The binder covered a surface of the DUF493 domain-containing protein from Nautilia sp. made up of strands rich in aromatic residues, a neighbouring helix and the N-terminal tail. All structures were computed, and each change in binding reflects a model's assessment of the interface rather than a measurement.

Target: MEKNQEAKINYPCEWEFCVFGKDKEKLHDAIKECLPNHFDHKHSKSHKSFHSQKAKVIVNSEEERNELYKKLQEHPEVKFIL

Starting nanobody: QVQLVESGGGSVQPGGSLRLSCVVSGYTFNNLDVGWFRQVPGKGLEWVSGIIPIVGYTYYADSVKGRFTISQDNAKNTVYLQMNSLKPEDTAMYYCAARSIYSRLPYYYDYWGKGTQVTVSS

Co-folded model of the target and the binder:
């Protein structure tokens, strides 16, 4: 059952993606490619064999947020996203 | 078939503590994003906390940061939610939910438990 997929969010808003990959520098470049208007790009601690990085964007709609999520997810250097 | 079974709910006084458990079966535990949601009668579901077992990454809603701690025991395919400094507004049905970390559906949780009740009152 697909409950709670409709949490109310007021747009436009700041959205922070947390992105995981195997190569720190390639992950950094992936974020720059996929999120050209991002800000507050932060590198996080290594998590076993993964690195995480965070980046914020202003999103104007749920559709735009989900489009950016899918763009990141399709990048070969991105293994998964929060 | 994926199953999530919650336990550990109950009644406590304000300031008290409870520890919820969510036992996961029927899916590779390390490939999941496991989260806790809660629902107050007459209101919508609220996301509370999440954990990514393969990396041990934890994250929290602002309303529970500093009071709740999510953790895992990989040997038991179990996620825990330690709830401290409980307030009356934490009263809710608590659900464990999961999604594949490789899911192509942004922020959809496909698998849900039946819930465990937490009641915080004097």
């Amino acid at each position: 059952m697909e409950k709670n997929q409709e949490a109310k969010i007021n747009y436009p808003c700041e959205w922070e993606f947390c992105v995981f990959g195997k190569d720190k520098e390639k992950l950094h470049d992936a974020i720059k490619e996929c999120l050209p208007n991002h800000f507050d790009h932060k590198h996080s601690k290594s998590h076993k064999s993964f690195h995480s990085q965070k980046a914020k964007v202003i999103v104007n709609s749920e559709e735009e947020r989900n489009e950016l999520y899918k763009k990141l997810q399709e990048h070969p250097e991105v293994k998964f996203i929060l | 078939q994926v199953q999530l079974v919650e336990s550990g709910g109950g009644s406590v006084q304000p300031g008290g503590s409870l520890r919820l458990s969510c036992v996961v079966s029927g899916y590779t535990f390390n490939n999941l994003d496991v989260g806790w949601f809660r629902q107050v009668p007459g209101k919508g579901l609220e996301w509370v906390s999440g954990i990514i077992p393969i990396v041990g990454y934890t994250y929290y809603a602002d309303s529970v940061k500093g009071r709740f701690t999510i953790s895992q025991d990989n040997a038991k395919n179990t996620v825990y939610l330690q709830m401290n400094s409980l307030k009356p507004e934490d009263t809710a049905m608590y659900y464990c939910a999961a999604r594949s970390i490789y899911s192509r559906l942004p922020y959809y949780y496909d698998y849900w438990g039946k819930g465990t009740q937490v009641t915080v009152s004097s």

Numbering is sequential along each chain. Initially, the binder's CDR2 loop lay against the strands and CDR3 reached the helix. Each variant was compared with its parent, the best design so far, and its mutations were kept only where stated.

## Variant 1

Val55→Phe replaced a CDR2 residue that lay against target Phe20, His47, Phe50 and Phe80. Bearing this mutation, the binder was predicted to bind far less strongly. No reliable pose emerged; the ring was probably too large for this recess.

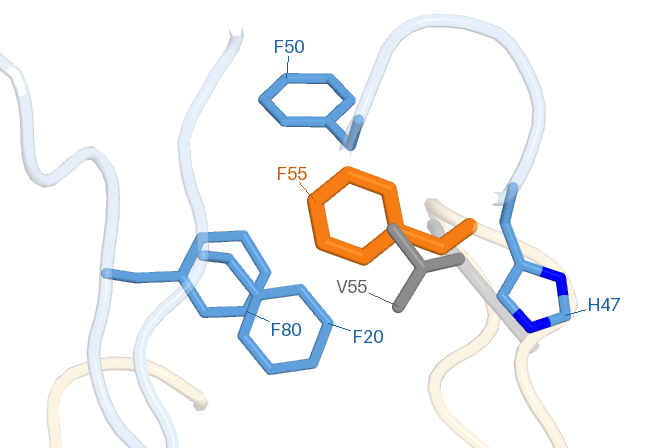
Val55→Phe, with the old side chain gray, the new one orange, and target Phe20, His47, Phe50 and Phe80 blue. The close-ups each come from a single predicted structure, whose polar contacts are dashed; some don't hold up in repeat predictions, and the text doesn't count them.

## Variant 2

Pro106→Arg changed a CDR3 residue resting on the target helix at Asn66, Tyr69 and Lys70. The result was a large loss in predicted affinity. The binder could not be placed confidently, perhaps because a long, positive side chain fitted poorly beside target Lys70.

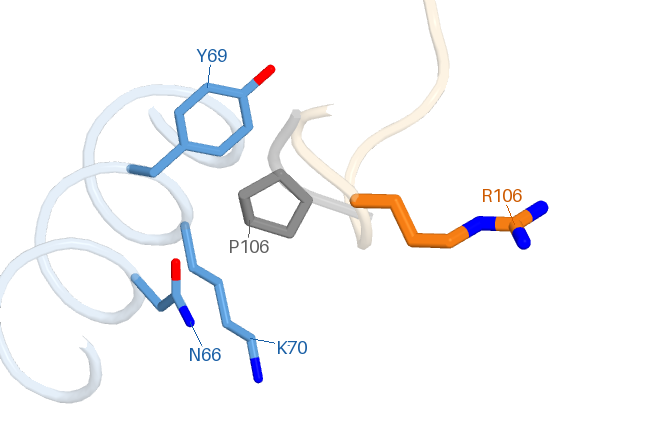
Pro106→Arg beside target Asn66, Tyr69 and Lys70.

## Variant 3

Tyr57→Asn in CDR2 accompanied Tyr102→His and Tyr108→Arg in CDR3. Tyr57 had contacted target Cys18, Phe20, His47 and Leu82 and hydrogen-bonded to Lys54; Tyr102 had grazed target Gln73 and Lys79, and Tyr108 had touched target Gln5. The variant was predicted to bind far worse. Its pose was uncertain, and no mutation could be singled out.

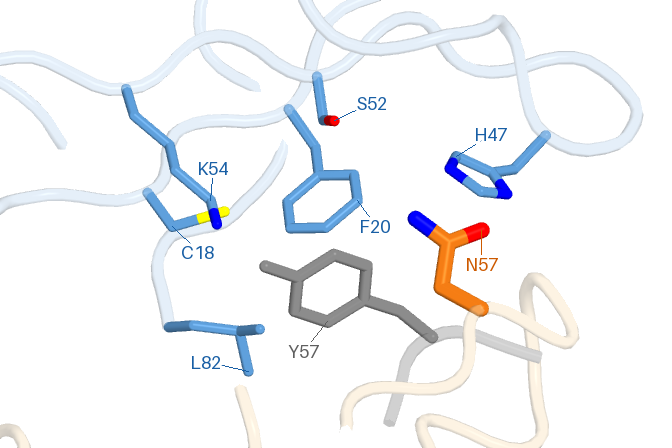
Tyr57→Asn with target Cys18, Phe20, His47, Lys54 and Leu82.

## Variant 4

Ile52→Val shortened a CDR2 side chain touching target Phe80 and Leu82. This variant was a stronger predicted binder and became the parent. Val52 retained target Leu82, and binder Trp112 reached target Gln5. The smaller residue may have let the binder settle better.

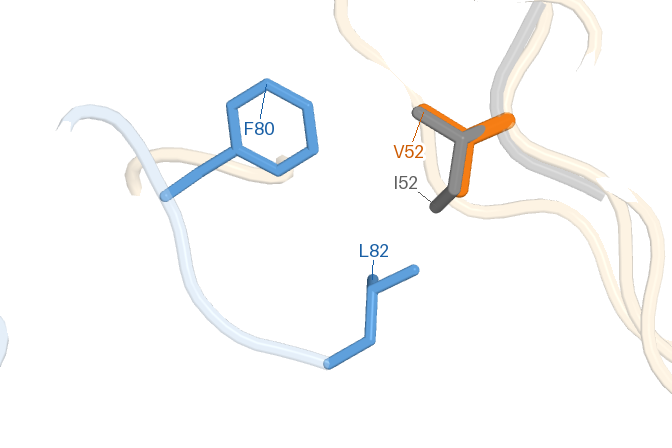
Ile52→Val beside target Phe80 and Leu82.

## Variant 5

Val52→Ala, Tyr57→Phe and Tyr108→Ala trimmed residues that touched, respectively, target Leu82, the patch around Phe20, and Gln5. Grafting them onto the parent greatly loosened its modelled grip. No dependable pose was found, possibly because too much packing was removed at once.

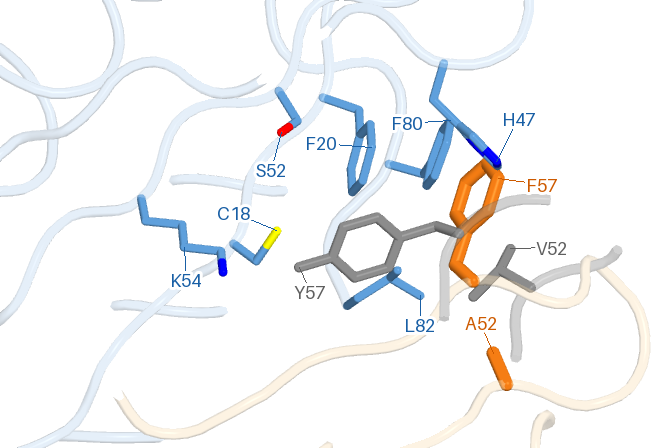
Tyr57→Phe and Val52→Ala with target Cys18, Phe20, His47, Phe80 and Leu82.

## Variant 6

Asp33→Asn and Val34→Ile in CDR1 joined Ser103→Gly in CDR3. Asp33 had touched target Leu82, Val34 had no stable contact, and the Ser103 backbone had hydrogen-bonded to target Gln73. Together, the mutations reduced predicted binding. Gly103 added a backbone bond to target Tyr69, but packing on target Leu82, Lys70 and Phe17 diminished, which may have outweighed it.

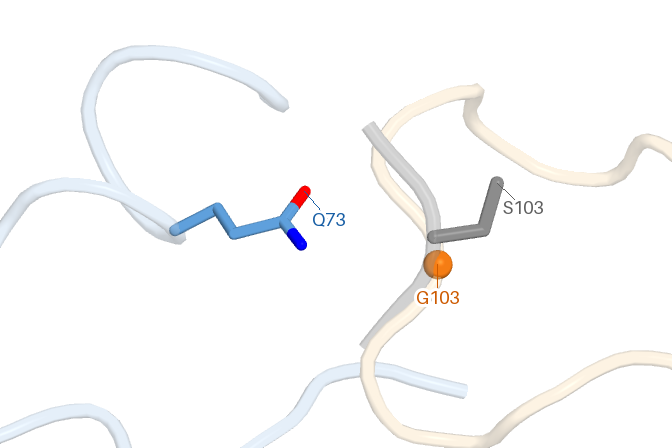
Ser103→Gly beside target Gln73.

## Variant 7

Tyr107→Arg replaced a CDR3 ring nestled among target Trp15, Phe17, Arg65, Tyr69 and Leu82 and hydrogen-bonded to Trp15 and the Leu82 backbone. With this mutation, predicted binding strength was about unchanged, and the parent was retained. Arg107 touched only target Trp15. New CDR3 backbone bonds to target Tyr69 and Gln73 may have compensated.

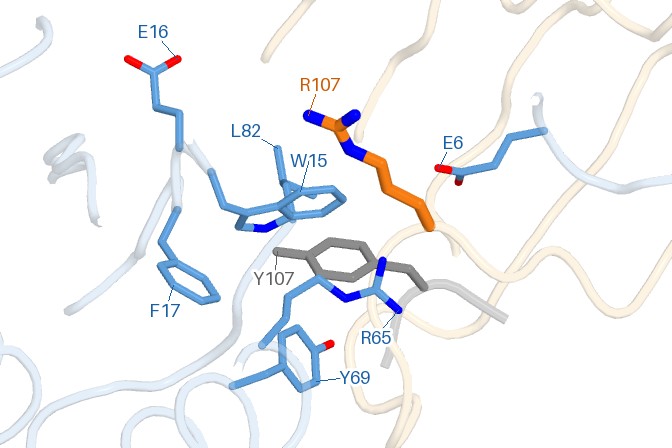
Tyr107→Arg with target Trp15, Phe17, Arg65, Tyr69 and Leu82.

## Variant 8

Tyr57→Asp, Arg104→Phe and Tyr107→Gly replaced the rings lying against target Phe20 and Trp15, along with an arginine that brushed target Lys70 and Gln73. Computed affinity fell sharply. The complex had no clear arrangement, plausibly because two broadly packed rings were lost together.

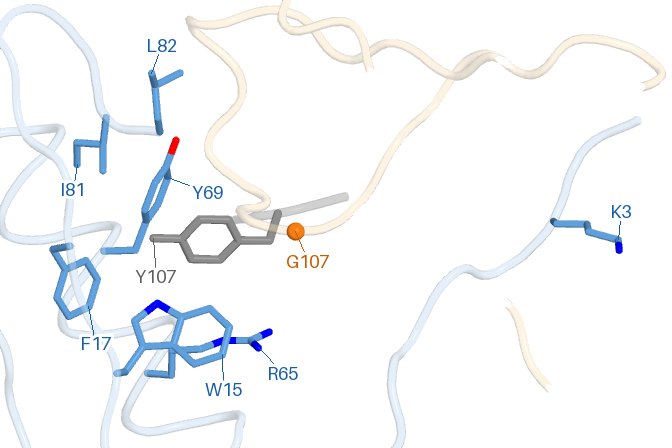
Tyr107→Gly with target Trp15, Phe17, Arg65, Tyr69 and Leu82.

## Variant 9

Ser103→Ala removed a hydroxyl from the residue whose backbone bonded to target Gln73. The variant was predicted to bind worse. Ala103 kept that bond and added one to target Tyr69, while CDR3 contacts with target Lys70 and Phe17 disappeared. Serine may have helped shape the loop.

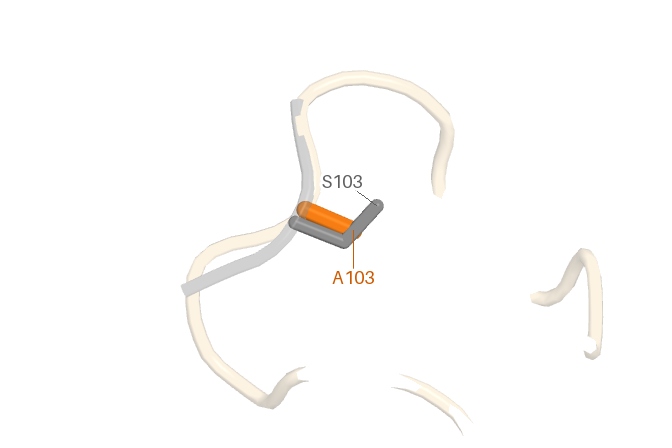
Ser103→Ala, with no target residue near enough to be drawn.

## Variant 10

Ile101→Leu altered the branching of a CDR3 residue against target Phe80. The variant was modelled as a stronger binder than the parent and replaced it. Leu101 still touched Phe80; binder Ile54 gained target Phe50, while binder Tyr108 lost target Gln5. Leucine perhaps seated the loops better on the aromatic patch.

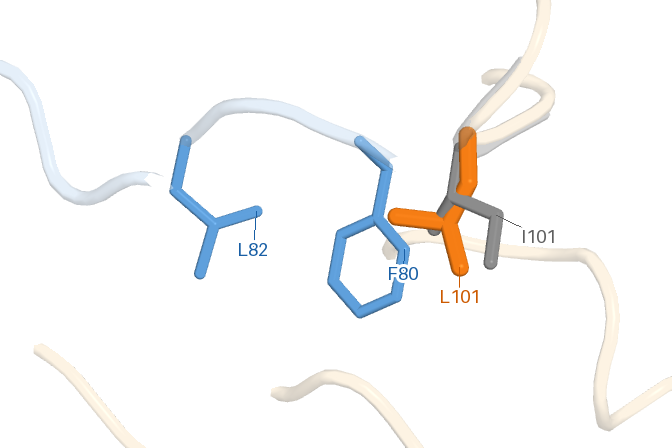
Ile101→Leu beside target Phe80 and Leu82.

## Variant 11

Tyr57→Asp, now alone, removed the ring that covered target Cys18, Phe20, His47 and Leu82 and bonded to Lys54. It greatly loosened the parent's predicted grip. Asp57 only skimmed target Phe20 and His47, and binder Val52 and Val55 lost target Phe80. A short, charged group presumably could not cover this largely nonpolar patch.

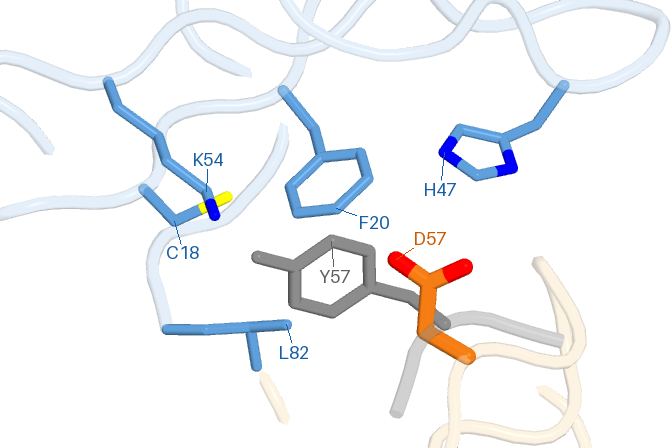
Tyr57→Asp with target Cys18, Phe20, His47, Lys54 and Leu82.

## Variant 12

Ser103→Asp put a charge on the residue that bonded through its backbone to target Gln73. Its effect was to reduce predicted binding. The bond persisted, and the contacts did not explain the loss.

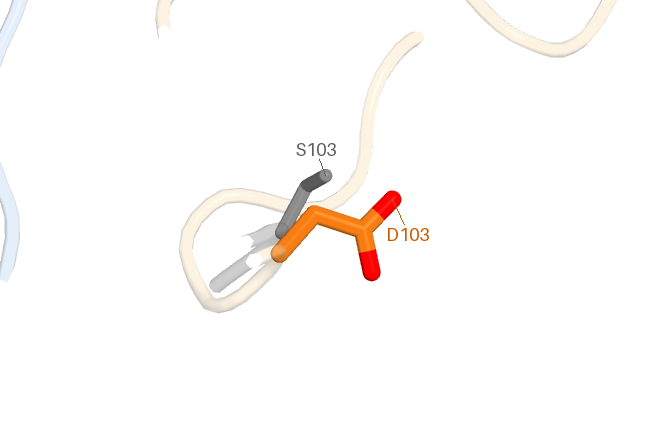
Ser103→Asp, with no target residue close enough to show.

## Variant 13

Tyr107→Trp enlarged the ring hydrogen-bonded to target Trp15 and the Leu82 backbone. Carrying it, the binder was expected to bind much less strongly. Trp107 kept the packing partners but neither bond. Because arginine had lost those bonds without penalty, the rigid bulk of tryptophan was a likelier cause.

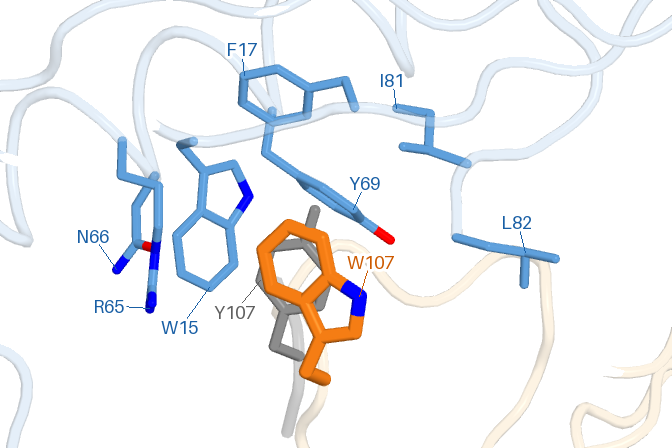
Tyr107→Trp with target Trp15, Phe17, Arg65, Tyr69 and Leu82.

## Variant 14

Leu101→Trp enlarged the side chain touching target Phe80. The outcome was a large loss in computed affinity. No convincing pose remained, suggesting that this site had room for leucine or isoleucine but not an indole.

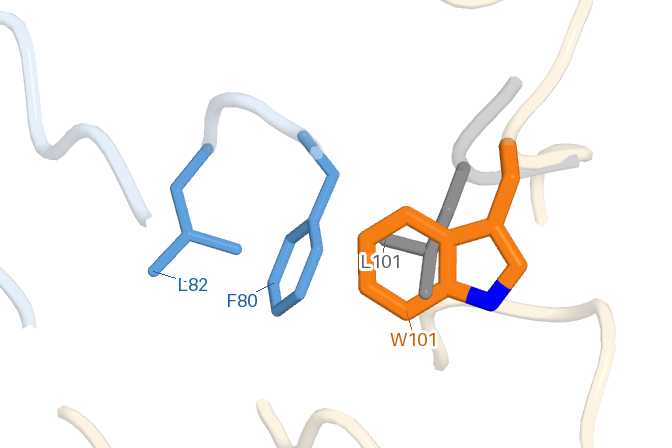
Leu101→Trp beside target Phe80 and Leu82.

## Variant 15

Asn30→Ser, Ile54→Glu and Pro106→Ala were combined. Asn30 in CDR1 had no lasting contact, Ile54 had touched target Phe50 and Phe80, and Pro106 had rested on the helix. The variant was predicted to bind worse. Glu54 traded its packing for a backbone bond to target Lys48, and Ala106 kept only target Tyr69. Reduced nonpolar contact at either site could have contributed.

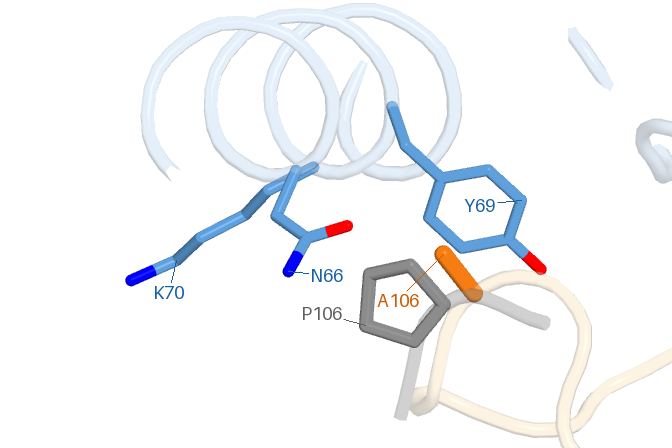
Pro106→Ala beside target Asn66, Tyr69 and Lys70.

## Variant 16

Ile54→Phe came with Leu105→Arg and Tyr107→Arg. Ile54 had contacted target Phe50 and Phe80, Leu105 had no steady partner, and Tyr107 had filled the site beside target Trp15. This variant was a stronger predicted binder and became the parent. In a shifted pose, Phe54 met target Phe50 and formed a backbone bond to Lys48. Arg105 made a salt bridge with target Glu6, and Arg107 touched target Trp15 and bonded to the Glu16 backbone. The charge pairing may have helped, but was not tested alone.

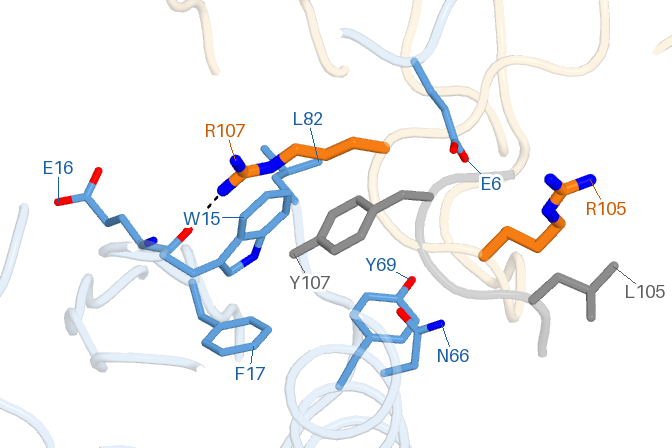
Tyr107→Arg and Leu105→Arg with target Glu6, Trp15, Glu16 and Tyr69.

## Variant 17

Phe54→Asp, Arg107→Leu and Tyr109→Leu changed residues that engaged, respectively, target Lys48 and Phe50, Trp15 and Glu16, and Gln5. Introducing them greatly weakened the parent's modelled grip. The binder had no trustworthy placement; a charge beside target Phe50 or the loss of polar bonding at binder position 107 may have contributed.

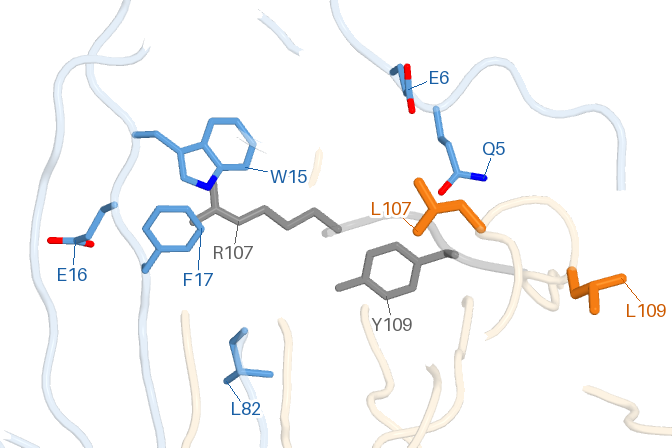
Arg107→Leu and Tyr109→Leu, laid onto the parent's pose, with target Gln5, Glu6, Trp15 and Glu16.

## Variant 18

Asn31→Asp, at a CDR1 position without stable contacts, accompanied Phe54→Leu and Arg107→Tyr, at residues touching target Phe50 and Trp15, respectively. The combination boosted predicted binding and was kept. Leu54 held target Phe50, Asp31 stayed unengaged, and Tyr107 recovered its earlier packing and hydrogen bonds. That recovery plausibly helped, although its share was not isolated.

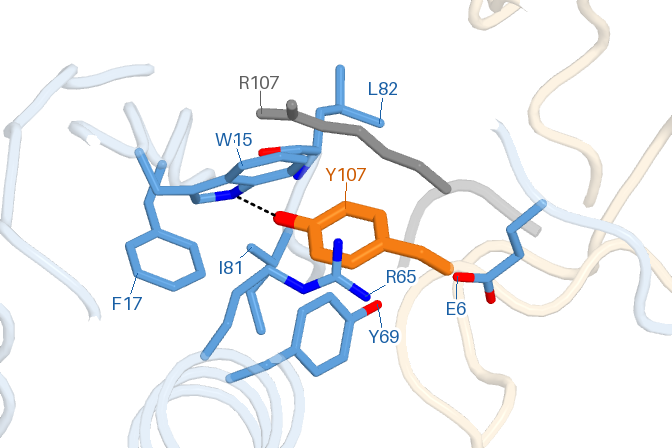
Arg107→Tyr with target Trp15, Phe17, Arg65, Tyr69 and Leu82.

## What the predictions favored

Variant 18 was the best design overall, with a confidently modelled interface and far better predicted binding than the start. It carried Asn31→Asp, Ile52→Val, Ile54→Leu, Ile101→Leu and Leu105→Arg.

Final nanobody: QVQLVESGGGSVQPGGSLRLSCVVSGYTFNDLDVGWFRQVPGKGLEWVSGIVPLVGYTYYADSVKGRFTISQDNAKNTVYLQMNSLKPEDTAMYYCAARSLYSRRPYYYDYWGKGTQVTVSS

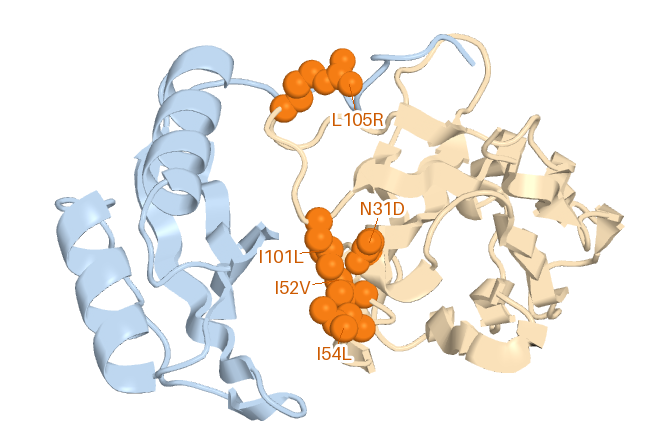
The final complex, with the target pale blue, the binder pale orange and side chains differing from the start as orange spheres.

On the strands, the predictions favored moderately sized nonpolar side chains: binder Val52, Leu54, Val55 and Leu101 around target Phe50, Phe80 and Leu82, with binder Tyr57 covering target Cys18, Phe20 and His47. Along the helix they favored binder Ser103 and Pro106, with Tyr107 linking target Trp15, Tyr69 and Leu82. Arginine was tolerated at position 107. Binder Arg105 was retained, but its salt bridge was absent from the final interface, leaving its value uncertain.

The predictions disfavored larger rings at binder positions 55, 101 and 107, aspartate at 57, arginine at 106 and every replacement tried for Ser103. Acidic residues at 54 appeared only in variants with weaker predicted binding, though always alongside other mutations.